# Reading an Antibody Interface: Lecture Notes on a DUF1905 Domain

The most distinctive residue of this site is a tryptophan on a surface loop, which the starting antibody touches with side chains from both of its chains. The loop belongs to a DUF1905 domain-containing protein from an unclassified member of the Armatimonadota. Every structure and every outcome below was computed, not measured: effects on binding were inferred from modelled complexes.

Target sequence: MEIPFEAVAFEWRGPAPFLFARLPEEAAAQVRAVARELSYGWGCITCTVTVGDTTVKTSLMPKDGGYLVPLKVDLQRAENLTVDSVVVGTVRLGSG

Starting antibody, heavy then light variable domain: VH: EVQLVESGGGLVQPGGSLRLSCAASGFIFLISIMHWVRQAPGKGLEWVASIFALQGKTSYADSVKGRFTISADTSKNTAYLQMNSLRAEDTAVYYCAREGLDDDDDDDFPRMYWGQGTLVTVSS VL: DIQMTQSPSSLSASVGDRVTITCRASQSIRNHLAWYQQKPGKAPKLLIYSASTLESGVPSRFSGSRSGTDFTLTISSLQPEDFATYYCQQRYGKPITFGQGTKVEIK

The predicted pose of the binder on its target:
Amino acid sequence: MEIPFEAVAFEWRGPAPFLFARLPEEAAAQVRAVARELSYGWGCITCTVTVGDTTVKTSLMPKDGGYLVPLKVDLQRAENLTVDSVVVGTVRLGSG
Amino acid sequence: EVQLVESGGGLVQPGGSLRLSCAASGFIFLISIMHWVRQAPGKGLEWVASIFALQGKTSYADSVKGRFTISADTSKNTAYLQMNSLRAEDTAVYYCAREGLDDDDDDDFPRMYWGQGTLVTVSS
Amino acid sequence: DIQMTQSPSSLSASVGDRVTITCRASQSIRNHLAWYQQKPGKAPKLLIYSASTLESGVPSRFSGSRSGTDFTLTISSLQPEDFATYYCQQRYGKPITFGQGTKVEIK
Repeated sequence: MEIPFEAVAFEWRGPAPFLFARLPEEAAAQVRAVARELSYGWGCITCTVTVGDTTVKTSLMPKDGGYLVPLKVDLQRAENLTVDSVVVGTVRLGSG
Repeated sequence: EVQLVESGGGLVQPGGSLRLSCAASGFIFLISIMHWVRQAPGKGLEWVASIFALQGKTSYADSVKGRFTISADTSKNTAYLQMNSLRAEDTAVYYCAREGLDDDDDDDFPRMYWGQGTLVTVSS
Repeated sequence: DIQMTQSPSSLSASVGDRVTITCRASQSIRNHLAWYQQKPGKAPKLLIYSASTLESGVPSRFSGSRSGTDFTLTISSLQPEDFATYYCQQRYGKPITFGQGTKVEIK
């Protein structure tokens, strides 16, 4: 299952700053439709995220009724993502 | 590269308190689920408490509810277990464990990494 | 809570034997099962994750399988260094839960 999204990267402040993108409601609704079958533990969903030519494995993190996409350092470096970058990508869900 | 170092164990009398610390490095603490798992001498592994720092949510085993509190300080990448009203049956090695993804992960599920453990002895 | 029923509680076997340890989950946990080895005085060491995937650096004599809610750890040819207690663990449900352990002793 592939879900396209566009979102703005934001930073979670801390001793090691960390970038996220929040799935827009249209994408979040598609995730919620399959979340019961795909969620584990605390509602996280393993996925792959593709931005540009780079694909990484991660988990969608439920937060405030939606989902956050962790923007890992490998992805940031490969696609030049920083705070306020517009992230255009695809989330792939399902067992791999 | 993942490192978890527990500290704060020791000898304490019944009814006493201890605070365990789990100093963490080598992974993204905010998006990890941190666990405390204990093992009484000669016994199996028993889950105690968990915290998901991003959500600020906690969960506890029934045997420790109301007596133990798990917390996290994301500015220090440290999880804590405050243990109050200790009983003899709380005597165990306490492990900190981290649930998260690996870089070369071929599956959809995060792996769990363990610290070395810290011994808590509750004895008169 | 999801209960993990592990058997046997202990076994004795000779070097070279095939050893099989089983865990049954009280409900579906899909493939969210791990196997650990623990030696005295040490933290548990991951052997198998996702029911059947071998952790890096673990000898190929270890394998895992799943049939529904039944999971099996197999050691194809037991070695002297395999003296340990083995645990299954599920991480599908909250909270995480463990089997009670299987102590493997060499005759």

Residues are numbered sequentially along each chain as shown. The prefixes H: and L: mark the antibody's heavy and light chains; target residues are called such.

The tryptophan is target Trp42. In the starting model it was contacted by H:Ile33, H:Ser50, H:Phe52, H:Lys57, H:Ser59 and L:Lys94. To one side lay a greasy patch of target Trp12, Phe18, Phe20, Met61 and Leu68, met by the first two heavy-chain loops. To the other lay target Tyr40, near the light chain, and the positively charged target Lys57 and Lys72, near the long, acidic third heavy-chain loop.

In each round, one or more mutations were made to the working design, the best found so far.

## 1. H:Ile28Leu, H:Ser50Arg, L:Arg30Phe

Three mutations were made together. H:Ile28, in the first heavy-chain loop, lay against target Phe18. H:Ser50, in the second, was a small neighbour of target Trp42. L:Arg30, in the first light-chain loop, used its side chain to hydrogen-bond the backbone of target Glu37.

Bearing these substitutions, the binder was predicted to bind the target less strongly, so the starting design remained the working design.

H:Leu28 still met target Phe18 and H:Arg50 still met target Trp42, but L:Phe30 now rested on target Arg36 and Glu37 without the hydrogen bond. Phenylalanine cannot replace arginine's polar contacts, which may have contributed, though the three changes cannot be separated.

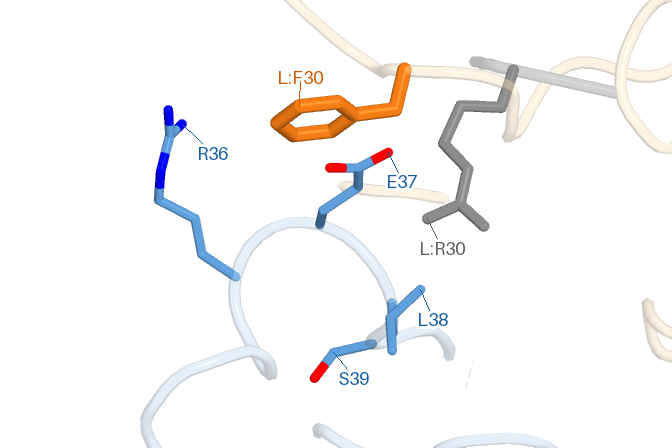
Close-up of L:Arg30Phe, with the old side chain in gray, the new one in orange and target Arg36, Glu37, Leu38 and Ser39 in blue. Here and below, any dashes link polar atoms that lie close in one sampled model; the description keeps to bonds found in a majority of the models.

## 2. H:Leu101Asn, H:Asp108Pro

Both mutations fell in the third heavy-chain loop. H:Leu101 lay against target Thr58, and H:Asp108 against target Thr46.

Introducing the pair into the binder left its predicted affinity for the target about the same. The working design stayed as it was.

H:Asn101 made only slight contact with target Lys72, while H:Pro108 reached target Tyr40 and Ser59. Nearby, H:Asp106 exchanged a backbone hydrogen bond with target Lys57 for a salt bridge to it, and H:Asp107 gained a hydrogen bond to target Tyr40. These new contacts may have offset what was lost.

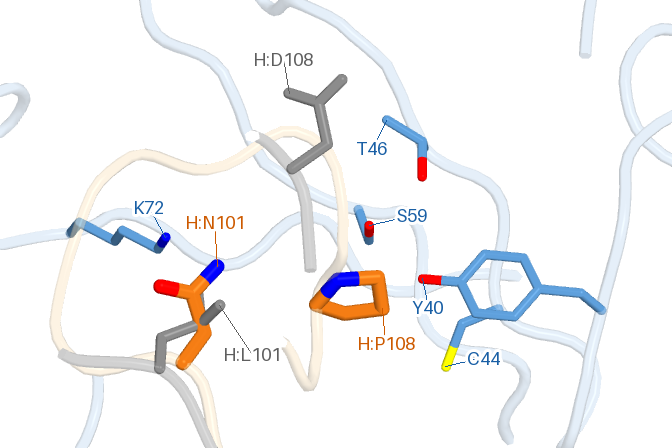
Close-up of H:Asp108Pro and H:Leu101Asn, the old binder laid onto the new pose, with target Tyr40, Cys44, Thr46, Ser59 and Lys72.

## 3. H:Leu54Arg, H:Ser59Ala, H:Asp108Tyr

H:Leu54, in the second heavy-chain loop, nestled among target Trp12, Met61 and Leu68, and its backbone hydrogen-bonded target Lys63. H:Ser59 touched target Trp42, and H:Asp108 touched target Thr46.

For this triple variant, binding to the target probably deteriorates, and by a large margin. The working design was kept.

The model could not place the altered binder with confidence, so there are no new contacts to interpret. One plausible contributor is the charged arginine, a poor match for the greasy surroundings that leucine had occupied. With three mutations at once, that remains a suspicion.

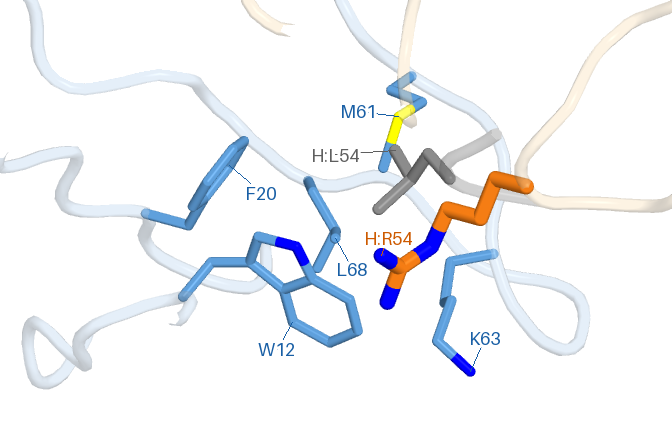
Close-up of H:Leu54Arg, with target Trp12, Phe20, Met61, Lys63 and Leu68.

## 4. H:Phe52Met, H:Asp108Gln, L:Arg91Leu

H:Phe52, in the second heavy-chain loop, contacted target Trp42, Cys44 and Met61. H:Asp108 again met target Thr46. L:Arg91, in the third light-chain loop, made marginal contact with target Tyr40 and Gly41.

Bearing these three substitutions, the binder was expected to bind the target less strongly, and the working design did not change.

H:Met52 kept target Trp42 but not Cys44 or Met61. H:Gln108 moved to target Lys57, and L:Leu91 had no lasting contact. H:Leu54 also lost its backbone hydrogen bond to target Lys63. Methionine lacks phenylalanine's aromatic ring, which may matter beside a tryptophan, but the round does not isolate that change.

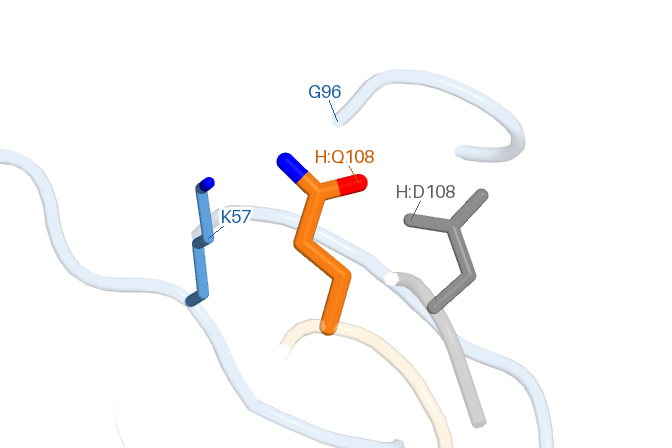
Close-up of H:Asp108Gln, the old binder laid onto the new pose, with target Lys57 and Gly96.

## 5. H:Leu30Ile, H:Leu101Val

H:Leu30, in the first heavy-chain loop, sat against target Trp12 and Phe20. H:Leu101 sat against target Thr58. Each was exchanged for another greasy residue.

Introducing both into the binder left its predicted affinity for the target essentially unchanged, and the working design stood.

H:Ile30 held target Trp12 but let go of Phe20. H:Val101 touched target Met61 instead of Thr58, and its backbone hydrogen-bonded target Ser59. Since both swaps preserved greasy character, a small net effect is reasonable.

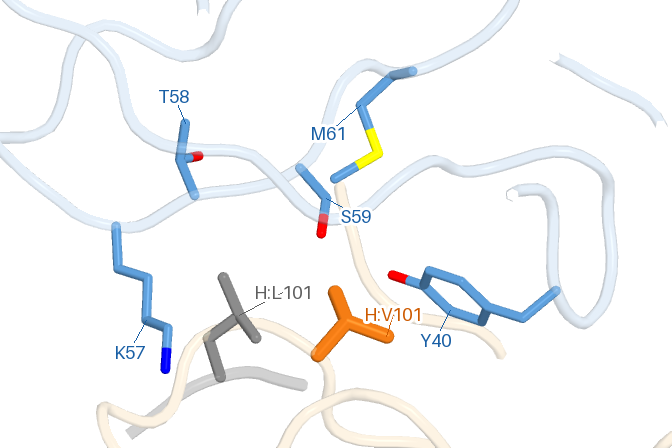
Close-up of H:Leu101Val, with target Tyr40, Lys57, Thr58, Ser59 and Met61.

## 6. H:Phe109Leu

H:Phe109 lies late in the third heavy-chain loop. In the working design it had no consistent contact with the target, despite its large aromatic side chain.

For the H:Phe109Leu variant, binding to the target probably persists about unchanged. The working design was retained.

H:Leu109 brushed target Thr46, while neighbouring H:Asp108 lost its contact with that same residue. A side chain without a steady partner probably had little to lose by shrinking.

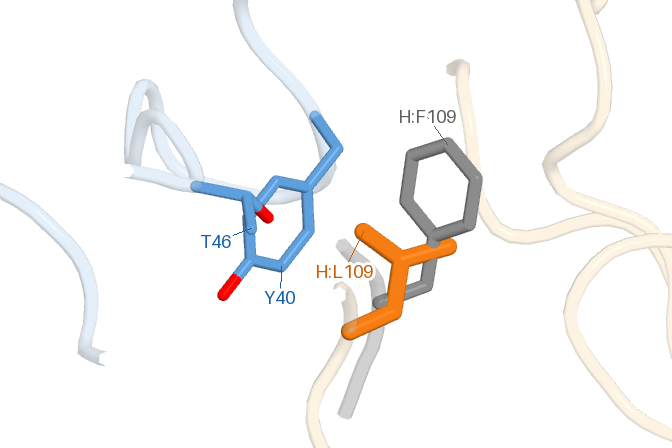
Close-up of H:Phe109Leu, with target Tyr40 and Thr46.

## 7. H:Ile31Val, H:Asp102His, L:His32Phe

H:Ile31, in the first heavy-chain loop, touched target Phe18, Phe20 and Met61. H:Asp102, in the third, had no steady partner. L:His32, in the first light-chain loop, lay against target Tyr40.

Bearing these three substitutions, the binder was predicted to bind the target more strongly. All three were carried forward in a new working design.

H:Val31 kept all three of its predecessor's contacts, H:His102 grazed target Lys72, and L:Phe32 stayed on target Tyr40. L:Arg30 gained a side-chain hydrogen bond to the backbone of target Leu38, and L:Tyr92 now met target Tyr40. The less polar phenylalanine may suit that tyrosine's ring, but the gain cannot be assigned to any one mutation.

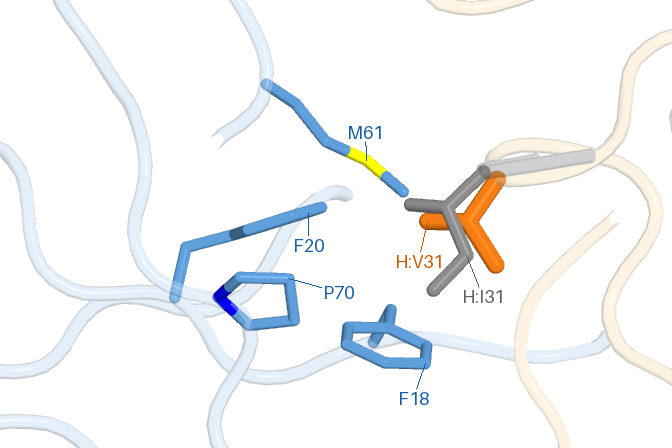
Close-up of H:Ile31Val, with target Phe18, Phe20, Met61 and Pro70.

## 8. H:Leu30Ile

This mutation, seen earlier in a pair, was now made alone in the new working design. H:Leu30 still bridged target Trp12 and Phe20.

Introducing H:Leu30Ile into the binder left its predicted affinity for the target about where it was, so leucine stayed.

As before, isoleucine kept target Trp12 and lost Phe20. H:Leu101 picked up a contact with target Ser59. The two side chains are equally greasy and similar in size, which probably explains the tolerance.

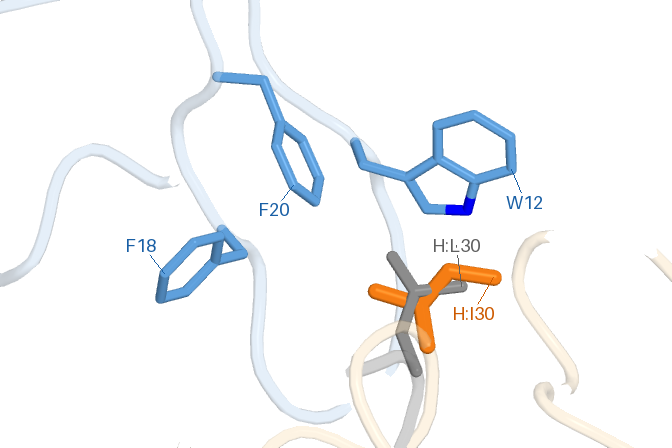
Close-up of H:Leu30Ile, with target Trp12, Phe18 and Phe20.

## 9. H:Ser50Thr

H:Ser50 was the small residue against target Trp42. Threonine keeps the hydroxyl group and adds a methyl group.

For the H:Ser50Thr variant, binding to the target probably deteriorates. Serine was kept in the working design.

H:Thr50 still touched target Trp42, but the surroundings shifted: H:Leu30 lost target Phe20 and H:Val31 lost target Met61. H:Phe109 gained target Tyr40 and Met61, and H:Ile28 gained target Ala16. The extra bulk may have been enough to disturb a close fit.

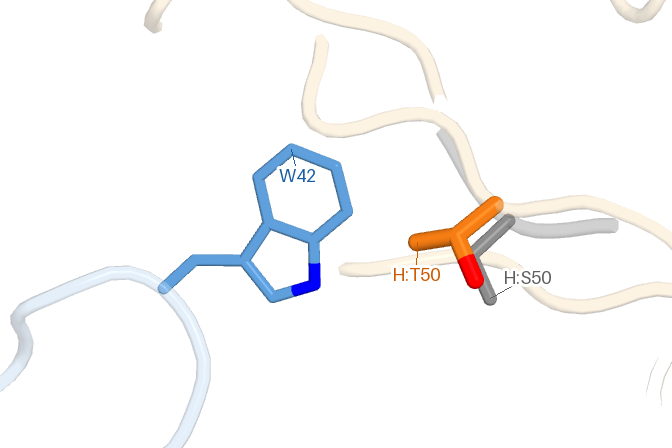
Close-up of H:Ser50Thr, with target Trp42.

## 10. H:Phe109Leu

The mutation at H:Phe109 was repeated in the improved background. The phenylalanine still had no steady target contact there.

Bearing the H:Phe109Leu substitution, the binder was predicted to hold the target about as strongly as before. The working design kept its phenylalanine.

Once more, leucine only skimmed target Thr46. With no established contact at stake, the swap probably had little to disrupt.

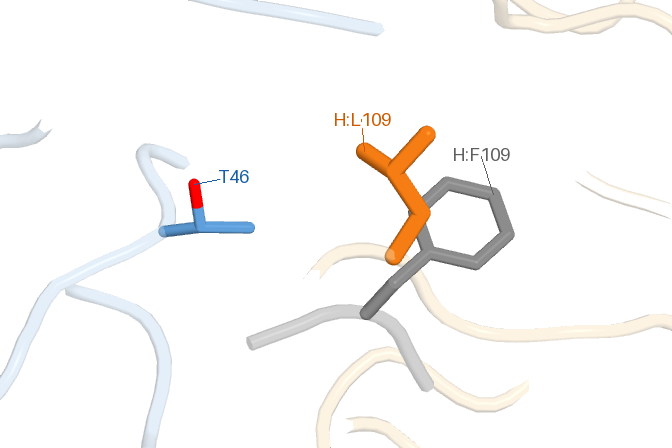
Close-up of H:Phe109Leu, with target Thr46.

## 11. H:Val31Phe, H:Asp107Glu

H:Val31 touched target Phe18, Phe20 and Met61. H:Asp107, in the third heavy-chain loop, came only marginally near target Lys57.

Introducing the two mutations into the binder decreased its predicted affinity for the target, and neither was carried forward.

H:Phe31 met the same three residues as valine had, while H:Glu107 lost its faint contact. H:Leu54 also came away from target Leu68. The much larger phenylalanine may have crowded its neighbours, although the paired change leaves this open.

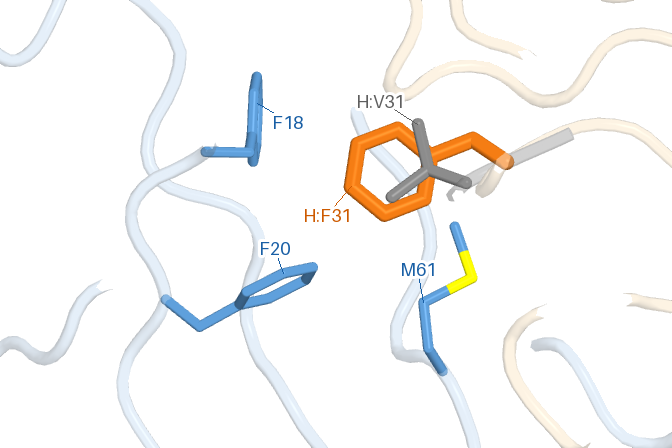
Close-up of H:Val31Phe, with target Phe18, Phe20 and Met61.

## 12. H:Asp104Glu, L:Tyr92Leu

H:Asp104, in the third heavy-chain loop, had no steady partner. L:Tyr92, in the third light-chain loop, lay on target Tyr40 and shared a backbone-to-backbone hydrogen bond with target Gly41.

For this double variant, binding to the target probably improves. Both mutations entered the working design.

L:Leu92 kept both the contact with target Tyr40 and the backbone hydrogen bond. H:Glu104 came only glancingly near target Phe18 and Asp74. These contacts do not explain the gain, nor show which mutation mattered.

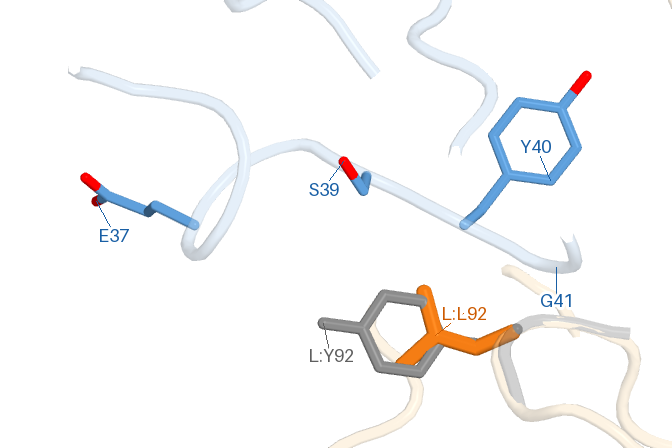
Close-up of L:Tyr92Leu, with target Glu37, Ser39, Tyr40 and Gly41.

## 13. H:Pro110His

H:Pro110, near the end of the third heavy-chain loop, had no steady contact with the target in the working design.

Bearing the H:Pro110His substitution, the binder was predicted to bind the target more strongly, and histidine was carried forward.

H:His110 lay against target Tyr40 and hydrogen-bonded target Thr46. Elsewhere in the loop, H:Glu104 met target Lys72 and used its side chain to hydrogen-bond the backbone of target Val73, while H:Asp107 met target Lys57. Histidine is both aromatic and polar, so it can plausibly serve a tyrosine and a threonine together, as proline cannot.

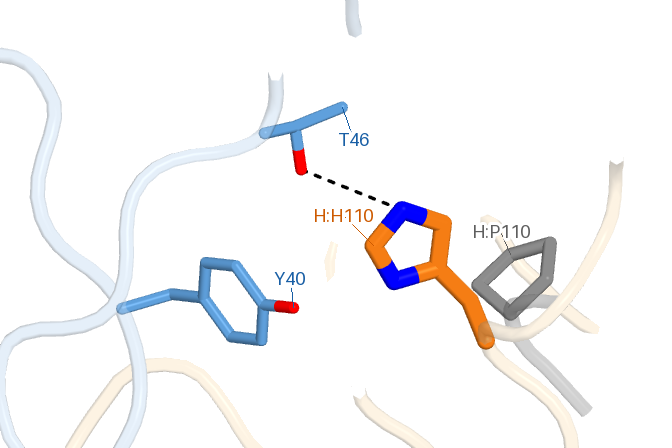
Close-up of H:Pro110His, with target Tyr40 and Thr46.

## 14. L:Ile96Trp

L:Ile96, in the third light-chain loop, had no steady target contact. Tryptophan is far larger and aromatic.

Introducing L:Ile96Trp into the binder decreased its predicted affinity for the target. The working design kept isoleucine.

L:Trp96 did reach target Gly41 and Trp42. Meanwhile, H:Leu101 lost target Cys44 and its backbone hydrogen bond to target Ser59, and H:Glu104 lost target Lys72. The bulky newcomer probably gained its contacts at the expense of others.

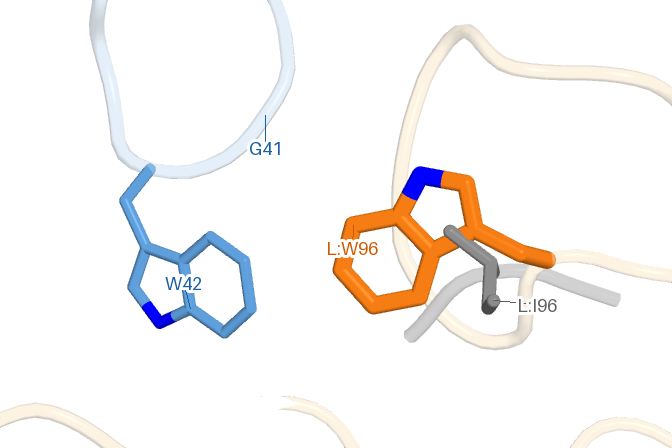
Close-up of L:Ile96Trp, with target Gly41 and Trp42.

## 15. H:Phe109Leu, L:Lys94Pro

In the current working design, H:Phe109 had settled against target Lys57 and Thr58. L:Lys94, in the third light-chain loop, lay along target Trp42.

For this double variant, binding to the target probably deteriorates, so the working design was left alone.

H:Leu109 lost both partners and merely skirted target Thr46. L:Pro94 held target Trp42 and added Gly41. H:Leu101 lost target Cys44 and Met61, and L:Arg91 lost target Tyr40. Leucine's smaller reach may have contributed, but the pair does not separate the effects.

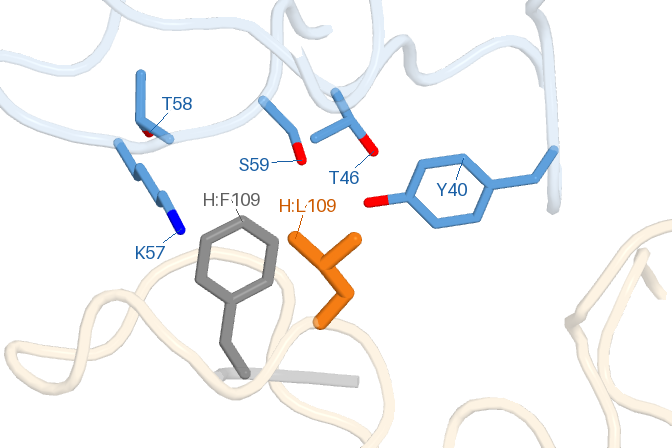
Close-up of H:Phe109Leu, with target Tyr40, Thr46, Lys57, Thr58 and Ser59.

## 16. H:Lys57Arg, L:Pro95Glu

H:Lys57, in the second heavy-chain loop, lay against target Trp42. L:Pro95, in the third light-chain loop, had no steady target contact.

Bearing both substitutions, the binder was predicted to bind the target less strongly. Neither was kept in the working design.

H:Arg57 retained target Trp42, and L:Glu95 still found no partner. The losses were elsewhere: H:Leu101 left target Cys44, H:Glu104 left target Lys72, and H:Asp107 left target Lys57. The direct contacts do not explain why, and the two mutations were not separated.

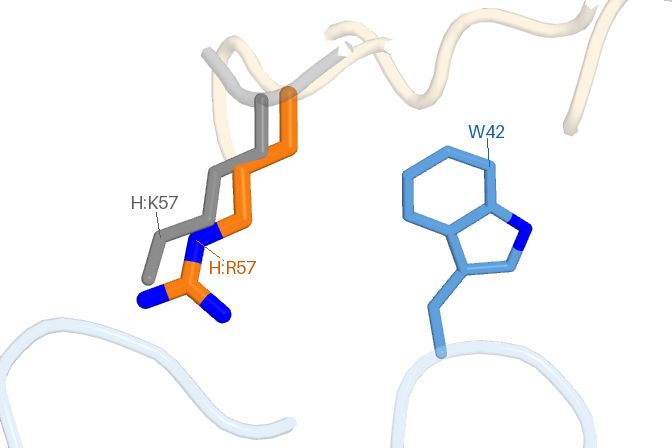
Close-up of H:Lys57Arg, with target Trp42.

## 17. H:His102Asp, L:Phe32His, L:Leu92Tyr

These mutations restored the starting residues at three positions. H:His102 had come to touch target Phe18, Pro70 and Lys72 and to hydrogen-bond target Thr58. L:Phe32 and L:Leu92 both lay on target Tyr40, and L:Leu92 kept its backbone bond to target Gly41.

Introducing all three into the binder decreased its predicted affinity for the target by a large margin. The working design was unchanged.

H:Asp102 kept only a backbone hydrogen bond to target Lys72. L:His32 still met target Tyr40, but L:Tyr92 did not, though its backbone bond survived. H:Leu101 exchanged target Tyr40, Cys44 and Ser59 for Pro70 and Lys72. Aspartate's charge probably suits target Phe18 and Pro70 poorly, but the effects remain combined.

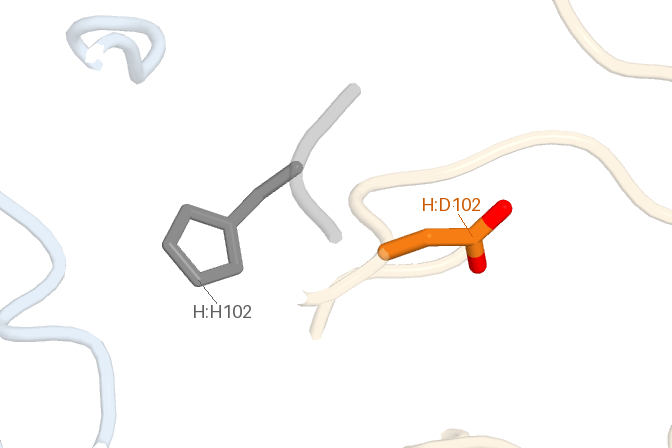
Close-up of H:His102Asp, the old binder laid onto the new pose, with no target residue close enough to be drawn.

## 18. H:Phe109Leu

Here H:Phe109Leu was made alone in the design containing H:His110. The phenylalanine was in contact with target Lys57 and Thr58.

For this variant, binding to the target probably deteriorates. Phenylalanine stayed in the working design.

H:Leu109 kept target Thr58 but lost Lys57, and neighbouring H:His110 lost its hydrogen bond to target Thr46. Now that the position had real partners, the smaller, non-aromatic side chain probably filled it less well.

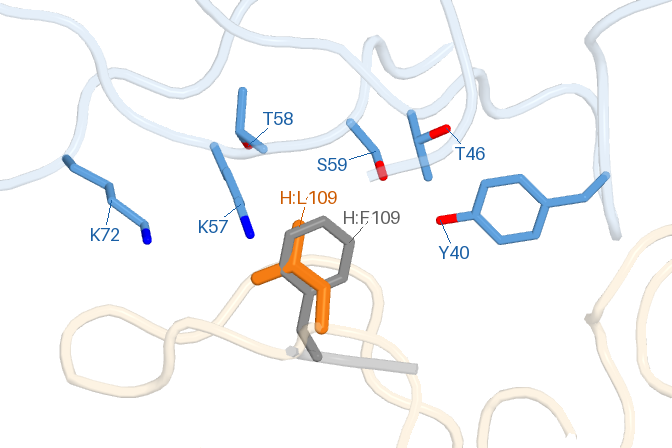
Close-up of H:Phe109Leu, with target Tyr40, Thr46, Lys57, Thr58, Ser59 and Lys72.

## The final design

The overall best was the design from round 13. It carried H:Ile31Val, H:Asp102His, H:Asp104Glu, H:Pro110His, L:His32Phe and L:Tyr92Leu, and was predicted to bind far more strongly than the starting antibody.

Final antibody, heavy then light variable domain: VH: EVQLVESGGGLVQPGGSLRLSCAASGFIFLVSIMHWVRQAPGKGLEWVASIFALQGKTSYADSVKGRFTISADTSKNTAYLQMNSLRAEDTAVYYCAREGLHDEDDDDFHRMYWGQGTLVTVSS VL: DIQMTQSPSSLSASVGDRVTITCRASQSIRNFLAWYQQKPGKAPKLLIYSASTLESGVPSRFSGSRSGTDFTLTISSLQPEDFATYYCQQRLGKPITFGQGTKVEIK

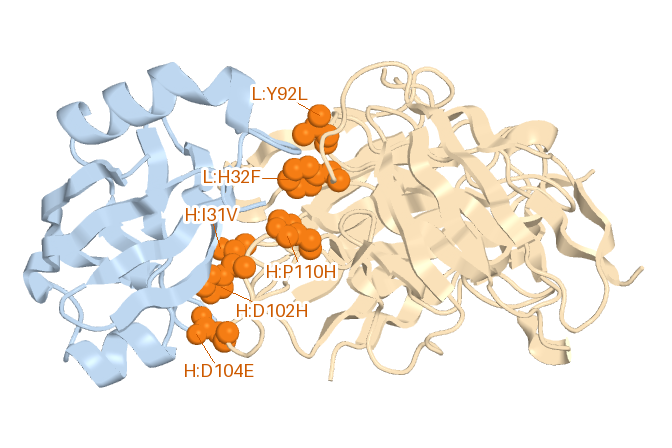
The whole final complex, with the target in pale blue, the binder in pale orange and the side chains that differ from the start as orange spheres.

## What this target wants from a binder

The predictions favor a snug heavy-chain surface around target Trp42. Position H:50 should stay small: threonine alone weakened predicted binding, and arginine was part of a weaker set. H:Phe52 and H:Lys57 also belong to this surface, though their replacements were tested only in combination.

The patch of target Trp12, Phe18, Phe20, Met61 and Leu68 calls for greasy side chains at H:30, H:31 and H:54. Leucine and isoleucine served about equally at H:30. Valine at H:31 came with an improved set and phenylalanine with a weaker one, which hints at a size limit. Arginine at H:54 looks risky, with the same caution.

In the third heavy-chain loop, histidine at H:110 has the clearest support, since it improved predicted binding alone. Phenylalanine at H:109 mattered once that histidine was present, but not before. Histidine at H:102 and glutamate at H:104 arrived in favorable combinations. Acidic residues at H:104 and H:107 also suit the nearby target lysines, Lys72 and Lys57.

On the light chain, phenylalanine at L:32 and leucine at L:92 give target Tyr40 a greasy partner, and L:Arg30 reaches the backbone of target Glu37, Leu38 and Ser39. Their individual worth is unproven. Tryptophan at L:96 is best avoided: it gained contacts of its own, yet predicted binding weakened.